# Nanobody substitutions at a helical site on a DUF2591 protein

The site on this DUF2591 domain-containing protein from Gammaproteobacteria mixes aliphatic and aromatic side chains with aspartate and glutamates, across several helices and their connecting loops. A binder has to cover the nonpolar surface while accommodating the negative charges beside it. All structures and outcomes described here are computed from models of the interface, not measured.

Target sequence: MNVATLEGKELDYWMYKHACEVLENNGTKEEFESGYADGRFHFCEDKALLPDLLETYTINLQRLAGEWLASTSGHSYYADSPLVAANRLVIALRFGSNVEE

Starting nanobody (VHH): QVQLVESGGGLVQAEGSLRLSCLVSGDTFGAYVDGWYRQAPGKQREFVARILWGIIIFYADSVRGRFTISKDNSKKTLYLQMGSLQPEDTAVYYCRLRPPGDYWGQGTQVTVSS

Predicted structure:
């Protein structure tokens, strides 16, 4: 699946997988998995996430031709929202431009 | 080149409070997991609190409800607000930042007297 097309629940899923890679099995992973399964995490809609993504990945945001461009270190992704663009960029930085289950 | 420097430790009476700070310097590109760990004498280092992307927070059961992790990106600082401290909380506290690197601070001593 091309990362440039990820949105909604599919984009949230890959952000969830990325976070799961670092969680230790000390009860917190189970707590996080349960919260995700209950629909409590909306990474591509939770605006509170954006400032931290911008800082963590040194993301530049631009408004171009009615879309948002998120770019860092020679990589870039477009979306209708800055948060979706940033999420796509973060996933691509971790997994490359294509993802498969 | 990445340095994590803890501060704010010290001696406090039981039921007291402390705020630990962890100042982060250097190139931490892509590091999105910030955490606090502690090590009591004669014990293995243990997880205390973790924050992912500044908003997804986890606590060890032993500190849940008493400790609060937070992050201030403008100050490059990770915090641990510790309340209702007990002698069992006595330890060296370490901050940690990862991935893709795995960076630890030098530790700050917290001592809780009864």
């Amino acid at each position: 699946m091309n990362v440039a097309t990820l949105e909604g629940k599919e984009l949230d899923y890959w952000m969830y997988k990325h976070a799961c890679e670092v969680l230790e099995n000390n009860g917190t992973k189970e707590e996080f998995e349960s919260g995700y399964a209950d629909g409590r995490f909306h990474f591509c809609e939770d605006k509170a996430l954006l400032p931290d993504l911008l800082e963590t990945y040194t993301i530049n945001l631009q408004r171009l031709a009615g879309e948002w461009l998120a770019s860092t270190s020679g990589h870039s992704y477009y979306a209708d929202s800055p948060l979706v663009a940033a999420n796509r960029l973060v996933i691509a930085l971790r997994f490359g431009s294509n993802v498969e289950e | 080149q990445v340095q994590l420097v803890e501060s704010g430790g010290g001696l406090v009476q039981a039921e007291g409070s402390l705020r630990l700070s962890c100042l982060v310097s250097g190139d931490t590109f892509g590091a999105y997991v910030d955490g606090w760990y502690r090590q009591a004498p004669g014990k293995q280092r243990e997880f205390v609190a973790r924050i992912l992307w500044g908003i997804i927070i986890f606590y060890a059961d032993s500190v849940r409800g008493r400790f609060t992790i937070s992050k201030d990106n403008s100050k490059k600082t990770l915090y641990l607000q510790m309340g209702s401290l007990q002698p069992e909380d006595t330890a060296v506290y370490y901050c940690r930042l990862r991935p893709p690197g795995d960076y630890w601070g030098q530790g700050t001593q917290v001592t809780v007297s009864s």

Residues are numbered sequentially along each chain, not by an antibody scheme. Each variant makes one substitution in the nanobody and is compared with the running best.

## CDR1 at the target helices

The first variant is p.Tyr32Met. The original tyrosine lies against target His18, Ala19 and Val22, and hydrogen-bonds to the side chain and backbone of His18. The substitution is predicted to be beneficial and becomes the running best. Methionine covers the same residues without the hydrogen bonds, which suggests that a smaller nonpolar side chain suits this patch.

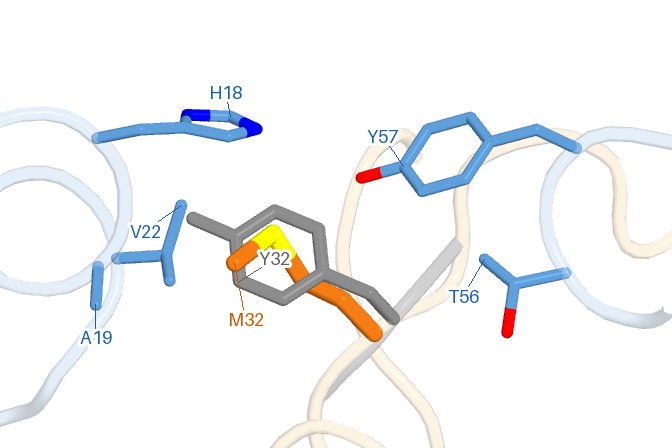
The p.Tyr32Met substitution near target His18, Ala19 and Val22, with the old side chain gray, the new one orange and target residues blue. Each close-up shows one of several predicted models, with close polar atoms joined by dashes; some don't hold up in repeat predictions, and the text doesn't count them.

In p.Gly30Val, the residue replaced is a glycine whose backbone hydrogen-bonds to that of target Thr56. The result is computed to be strongly unfavorable. Valine only grazes target Glu55, Thr56 and Thr58, the bond to Thr56 passes to binder Ala31, and binder Phe29 leaves target Tyr57. Branching close to the backbone may be awkward for this loop.

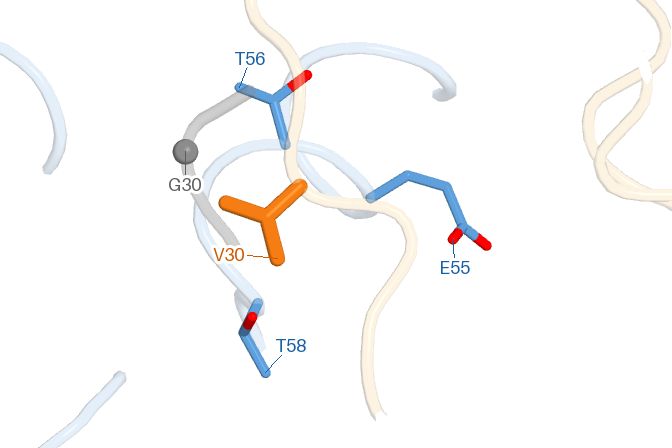
The p.Gly30Val substitution near target Glu55, Thr56 and Thr58, with the old binder superimposed on the new pose.

## Contacts on either side of target Leu23

The p.Arg50Leu variant removes a CDR2 arginine that forms a salt bridge with target Glu24, hydrogen-bonds to Asn26 and Thr28, and rests against Thr28. It is predicted to be beneficial and is carried forward. Leucine meets target Leu23 and Thr28, while in CDR1 the backbone bond to Thr56 moves from Gly30 to Ala31. Burying a charged group is costly, so nonpolar contact may be worth more here than the salt bridge.

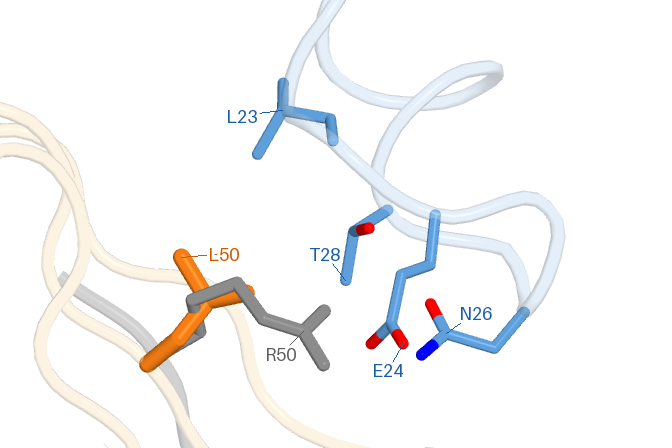
The p.Arg50Leu substitution among target Leu23, Glu24, Asn26 and Thr28.

Next, p.Met32Glu places a carboxylate where methionine covers target His18, Ala19 and Val22. The prediction is deleterious. Glutamate gains hydrogen bonds to target His18 and Tyr57 and a salt bridge with target Arg94, but leaves Ala19 and Val22. These bonds probably fail to repay the cost of stripping water from the charge.

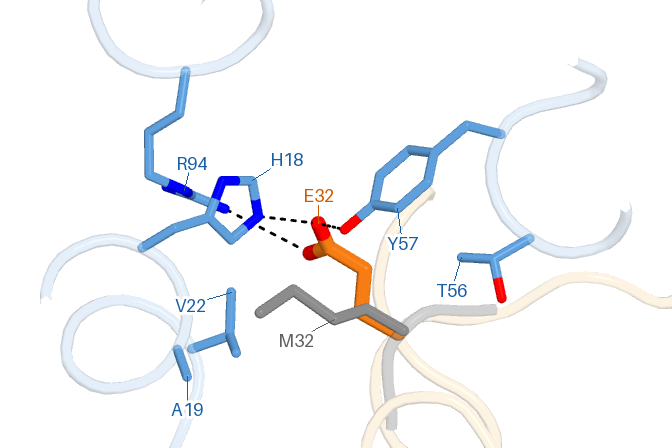
The p.Met32Glu substitution with target His18, Ala19, Val22, Tyr57 and Arg94.

## The CDR2 tip and neighboring CDR1

Binder Ile56 touches target Phe41, and p.Ile56Val shortens it by one carbon. This variant is predicted to be neutral, so isoleucine stays. Valine contacts both Phe41 and Phe32 of the target, and apparently serves these rings about equally well.

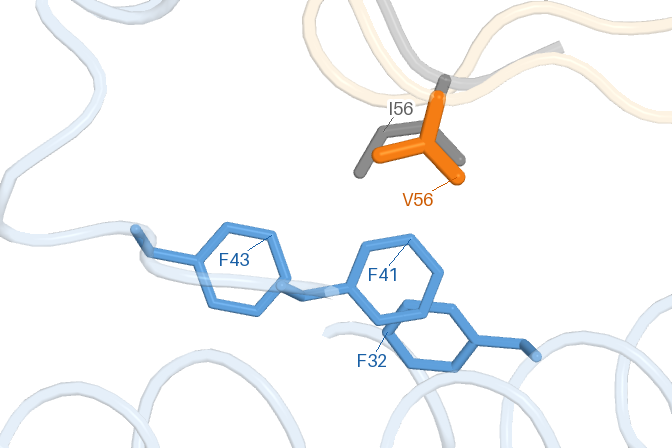
The p.Ile56Val substitution beside target Phe32, Phe41 and Phe43.

The p.Gly54Lys variant adds a long, basic side chain to a residue whose backbone hydrogen-bonds to target Asp52. It is computed to be unfavorable. Lysine lies against Asp52 without forming a salt bridge, and both the backbone bond and the salt bridge from binder Lys71 to Asp52 disappear. The side chain seems to obstruct a close approach.

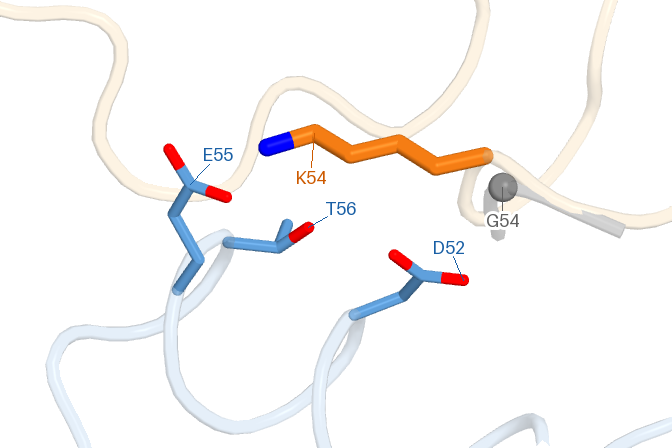
The p.Gly54Lys substitution near target Asp52, Glu55 and Thr56.

Binder Trp53 sits among target Met15, His18, Ala19, Phe43, Leu49 and Leu53, and hydrogen-bonds to Tyr57. Replacing it in p.Trp53Phe is predicted to be deleterious. Phenylalanine retains most of these neighbors but loses His18 and the bond to Tyr57. Both the size of the indole and its NH donor probably matter.

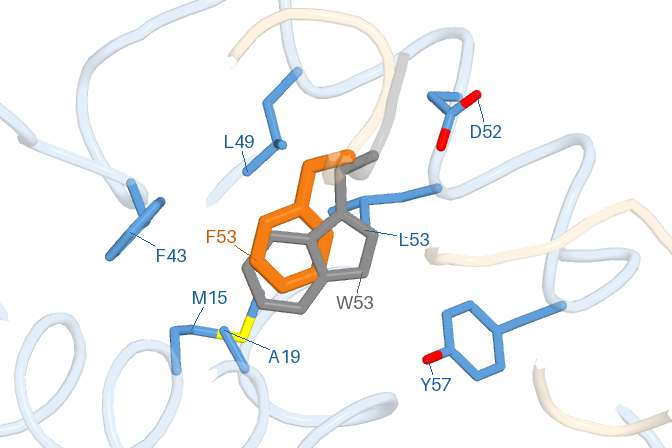
The p.Trp53Phe substitution among target Met15, Ala19, Phe43, Leu49, Leu53 and Tyr57.

In CDR1, p.Met32Ile puts a branched side chain in place of the methionine lying on target His18, Ala19 and Val22. The computed effect is neutral, and methionine is retained. Isoleucine keeps Val22 and trades the others for target Tyr57, suggesting that nonpolar character matters more than exact shape.

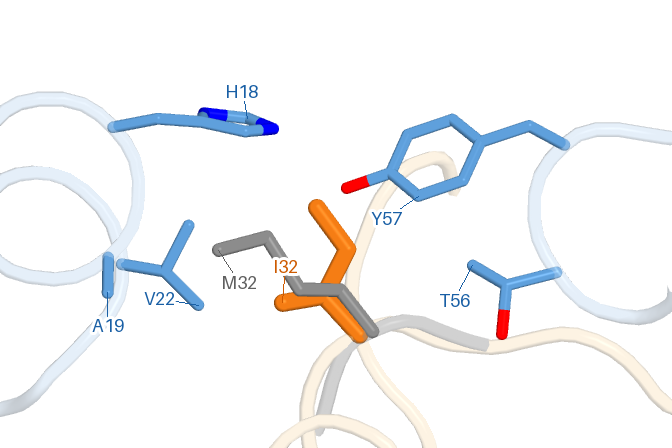
The p.Met32Ile substitution with target His18, Ala19, Val22 and Tyr57.

With p.Trp53His, a small polar ring replaces the indole that spans the pocket from target Met15 to Tyr57. The variant is predicted to be strongly deleterious. Histidine touches only target Leu49, and binder Gly54 loses its bond to Asp52. Although histidine can donate a hydrogen bond, it appears too small and polar to fill this pocket.

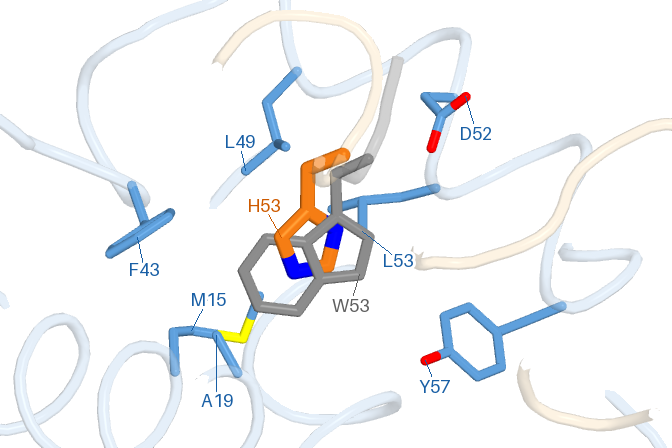
The p.Trp53His substitution among target Met15, Phe43, Leu49, Asp52 and Tyr57.

## The helix carrying target Asp52, Glu55 and Thr56

In the running best, binder Gly30 makes only faint contact with target Glu55 and Thr56. The p.Gly30Arg substitution is predicted to be neutral and is not adopted. Arginine extends along both residues and hydrogen-bonds to target Thr58. There is evidently room for a long side chain, but its flexibility may offset the added contact.

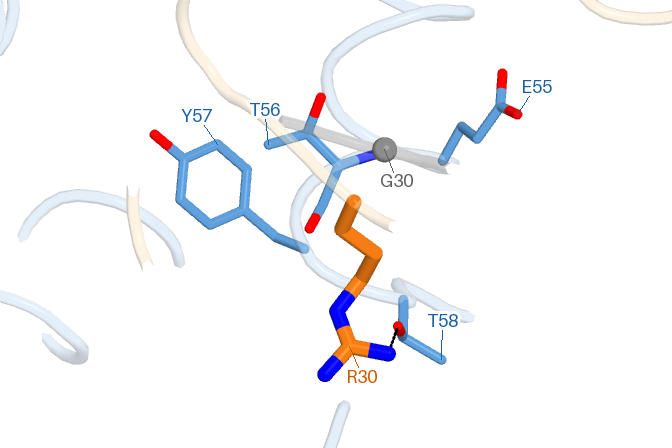
The p.Gly30Arg substitution beside target Glu55, Thr56 and Thr58.

The same glycine, still just brushing Glu55 and Thr56, is replaced in p.Gly30Pro. This variant is computed to be favorable and becomes the running best. Proline rests against target Asp52 and Glu55 and makes a backbone hydrogen bond to Thr56, while binder Phe29 loses contact with Glu55. The ring may hold CDR1 in a shape that fits the helix, which valine and arginine would not enforce.

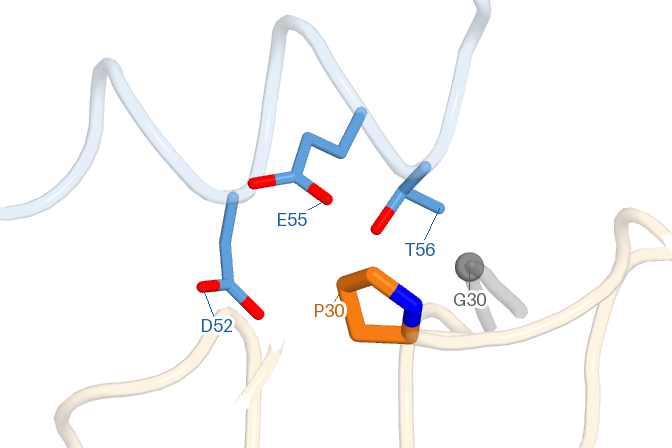
The p.Gly30Pro substitution against target Asp52, Glu55 and Thr56.

The p.Gly54Asp variant introduces an acid at the glycine whose backbone bonds to target Asp52. Its predicted effect is strongly deleterious. The new carboxylate sits close to that of Asp52, the backbone bond is lost, and binder Pro30 and Asn73 both lose their contact with Asp52. Charge repulsion may add to crowding.

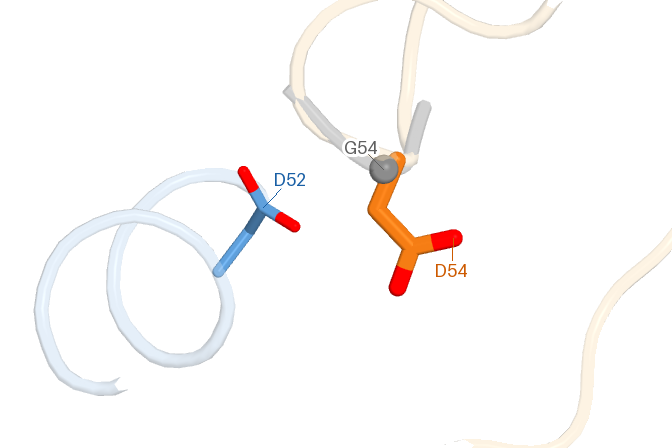
The p.Gly54Asp substitution next to target Asp52.

## CDR2 from base to tip

Binder Leu50 contacts target Leu23 and Thr28, and p.Leu50Ile moves its branch point. The outcome is predicted to be neutral, leaving leucine in place. Isoleucine keeps only Thr28, so the earlier gain may owe more to exchanging arginine for an aliphatic residue than to reaching Leu23.

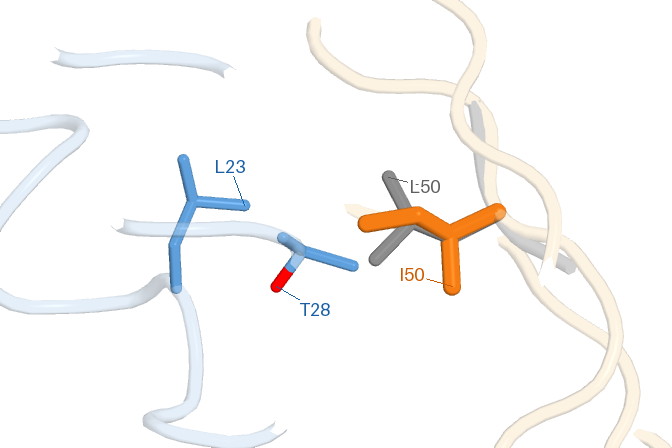
The p.Leu50Ile substitution with target Leu23 and Thr28.

In p.Gly54Ala, a methyl group is added to the glycine that hydrogen-bonds to target Asp52. The change is computed to be strongly unfavorable. Alanine touches Asp52 but loses the backbone bond. Binder Asn73 also releases Asp52, and Pro30 loses both Asp52 and its bond to Thr56. Because basic, acidic and small nonpolar side chains all fare worse, this turn probably depends on glycine's small size or backbone freedom.

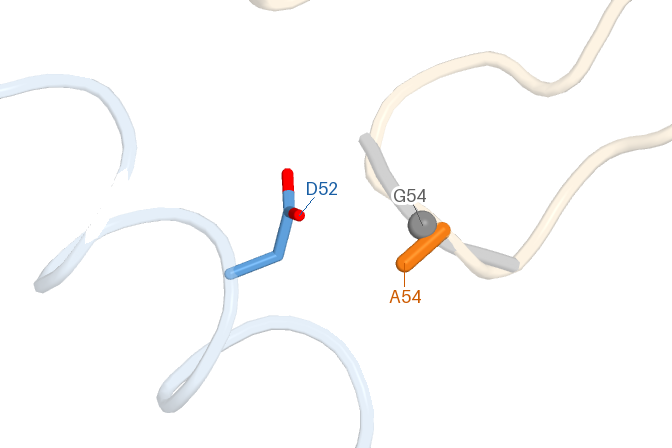
The p.Gly54Ala substitution next to target Asp52.

The p.Ile56Val substitution recurs, now with Pro30 present and isoleucine still touching target Phe41. It is again predicted to be neutral and is not kept. Valine preserves the Phe41 contact, and the loss of the backbone bond between binder Ala31 and target Thr56 carries no evident net cost.

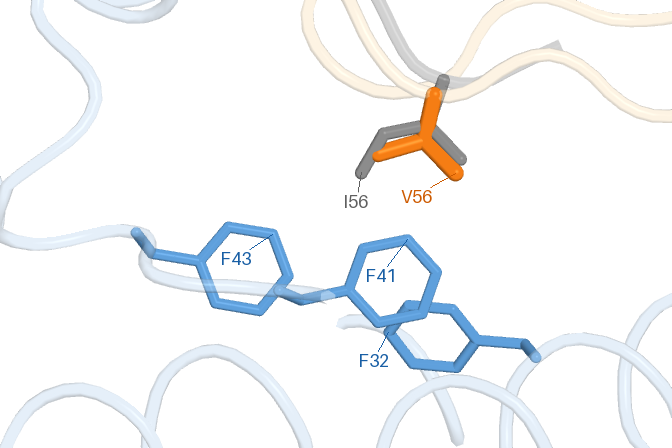
The p.Ile56Val substitution with target Phe32, Phe41 and Phe43.

The p.Phe58Tyr variant adds a hydroxyl to a ring that lies against target Thr28, Glu31 and Phe32. The prediction is neutral, and phenylalanine remains. Tyrosine has the same neighbors and makes no new hydrogen bond to the target, so the ring probably does the work.

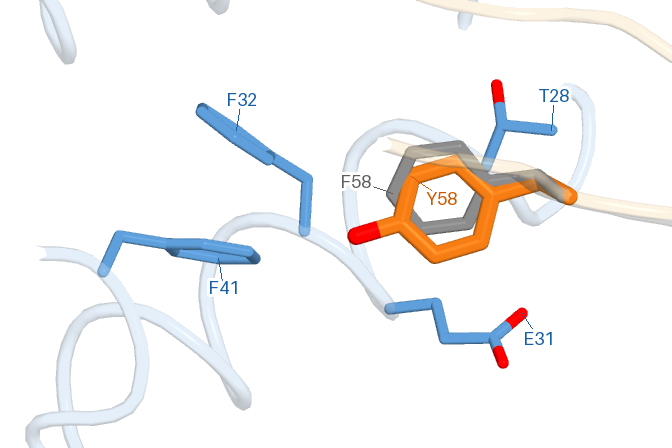
The p.Phe58Tyr substitution near target Thr28, Glu31, Phe32 and Phe41.

## The assembled interface

The best design overall combines p.Tyr32Met, p.Arg50Leu and p.Gly30Pro. Together they are computed to be strongly favorable relative to the starting nanobody, and the interface is modelled with confidence.

Final nanobody: QVQLVESGGGLVQAEGSLRLSCLVSGDTFPAMVDGWYRQAPGKQREFVALILWGIIIFYADSVRGRFTISKDNSKKTLYLQMGSLQPEDTAVYYCRLRPPGDYWGQGTQVTVSS

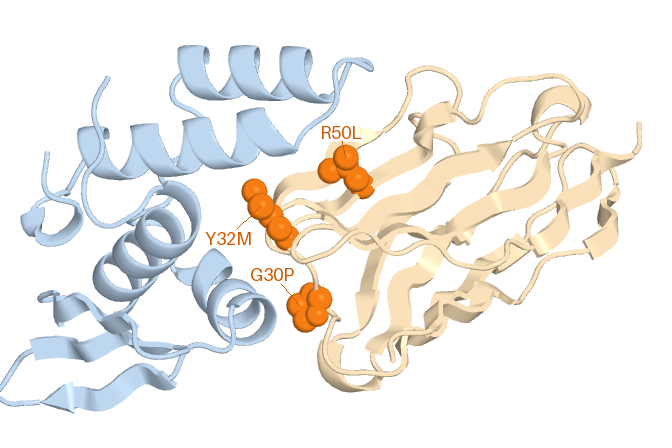
The whole final complex, with the target pale blue, the binder pale orange and the side chains that differ from the start as orange spheres.

## What the target asks of a binder

The predictions favor a nonpolar center built around binder Trp53, which fills the pocket lined by target Met15, Ala19, Phe43, Leu49 and Leu53 and bonds to Tyr57. Beside it, they favor glycine at binder position 54, with its backbone against target Asp52, and proline at position 30, along the same helix.

Other binder positions are more tolerant. Methionine or isoleucine suits position 32 near target Val22, and leucine or isoleucine suits position 50 near Thr28. Isoleucine or valine serves at position 56 against Phe41, and phenylalanine or tyrosine at position 58 against Phe32.

Around this center, the model pairs binder Arg64, Lys71 and Arg96 with target Glu31, Asp52 and Glu24, respectively, and leaves binder Asp34 near the like charge of Asp52. No variant tests these binder positions.

The predictions argue against a smaller ring at binder position 53, a side chain at 54, valine at 30, glutamate at 32 and arginine at 50. At positions 32 and 50, they favor nonpolar contact even at the expense of hydrogen bonds or a salt bridge.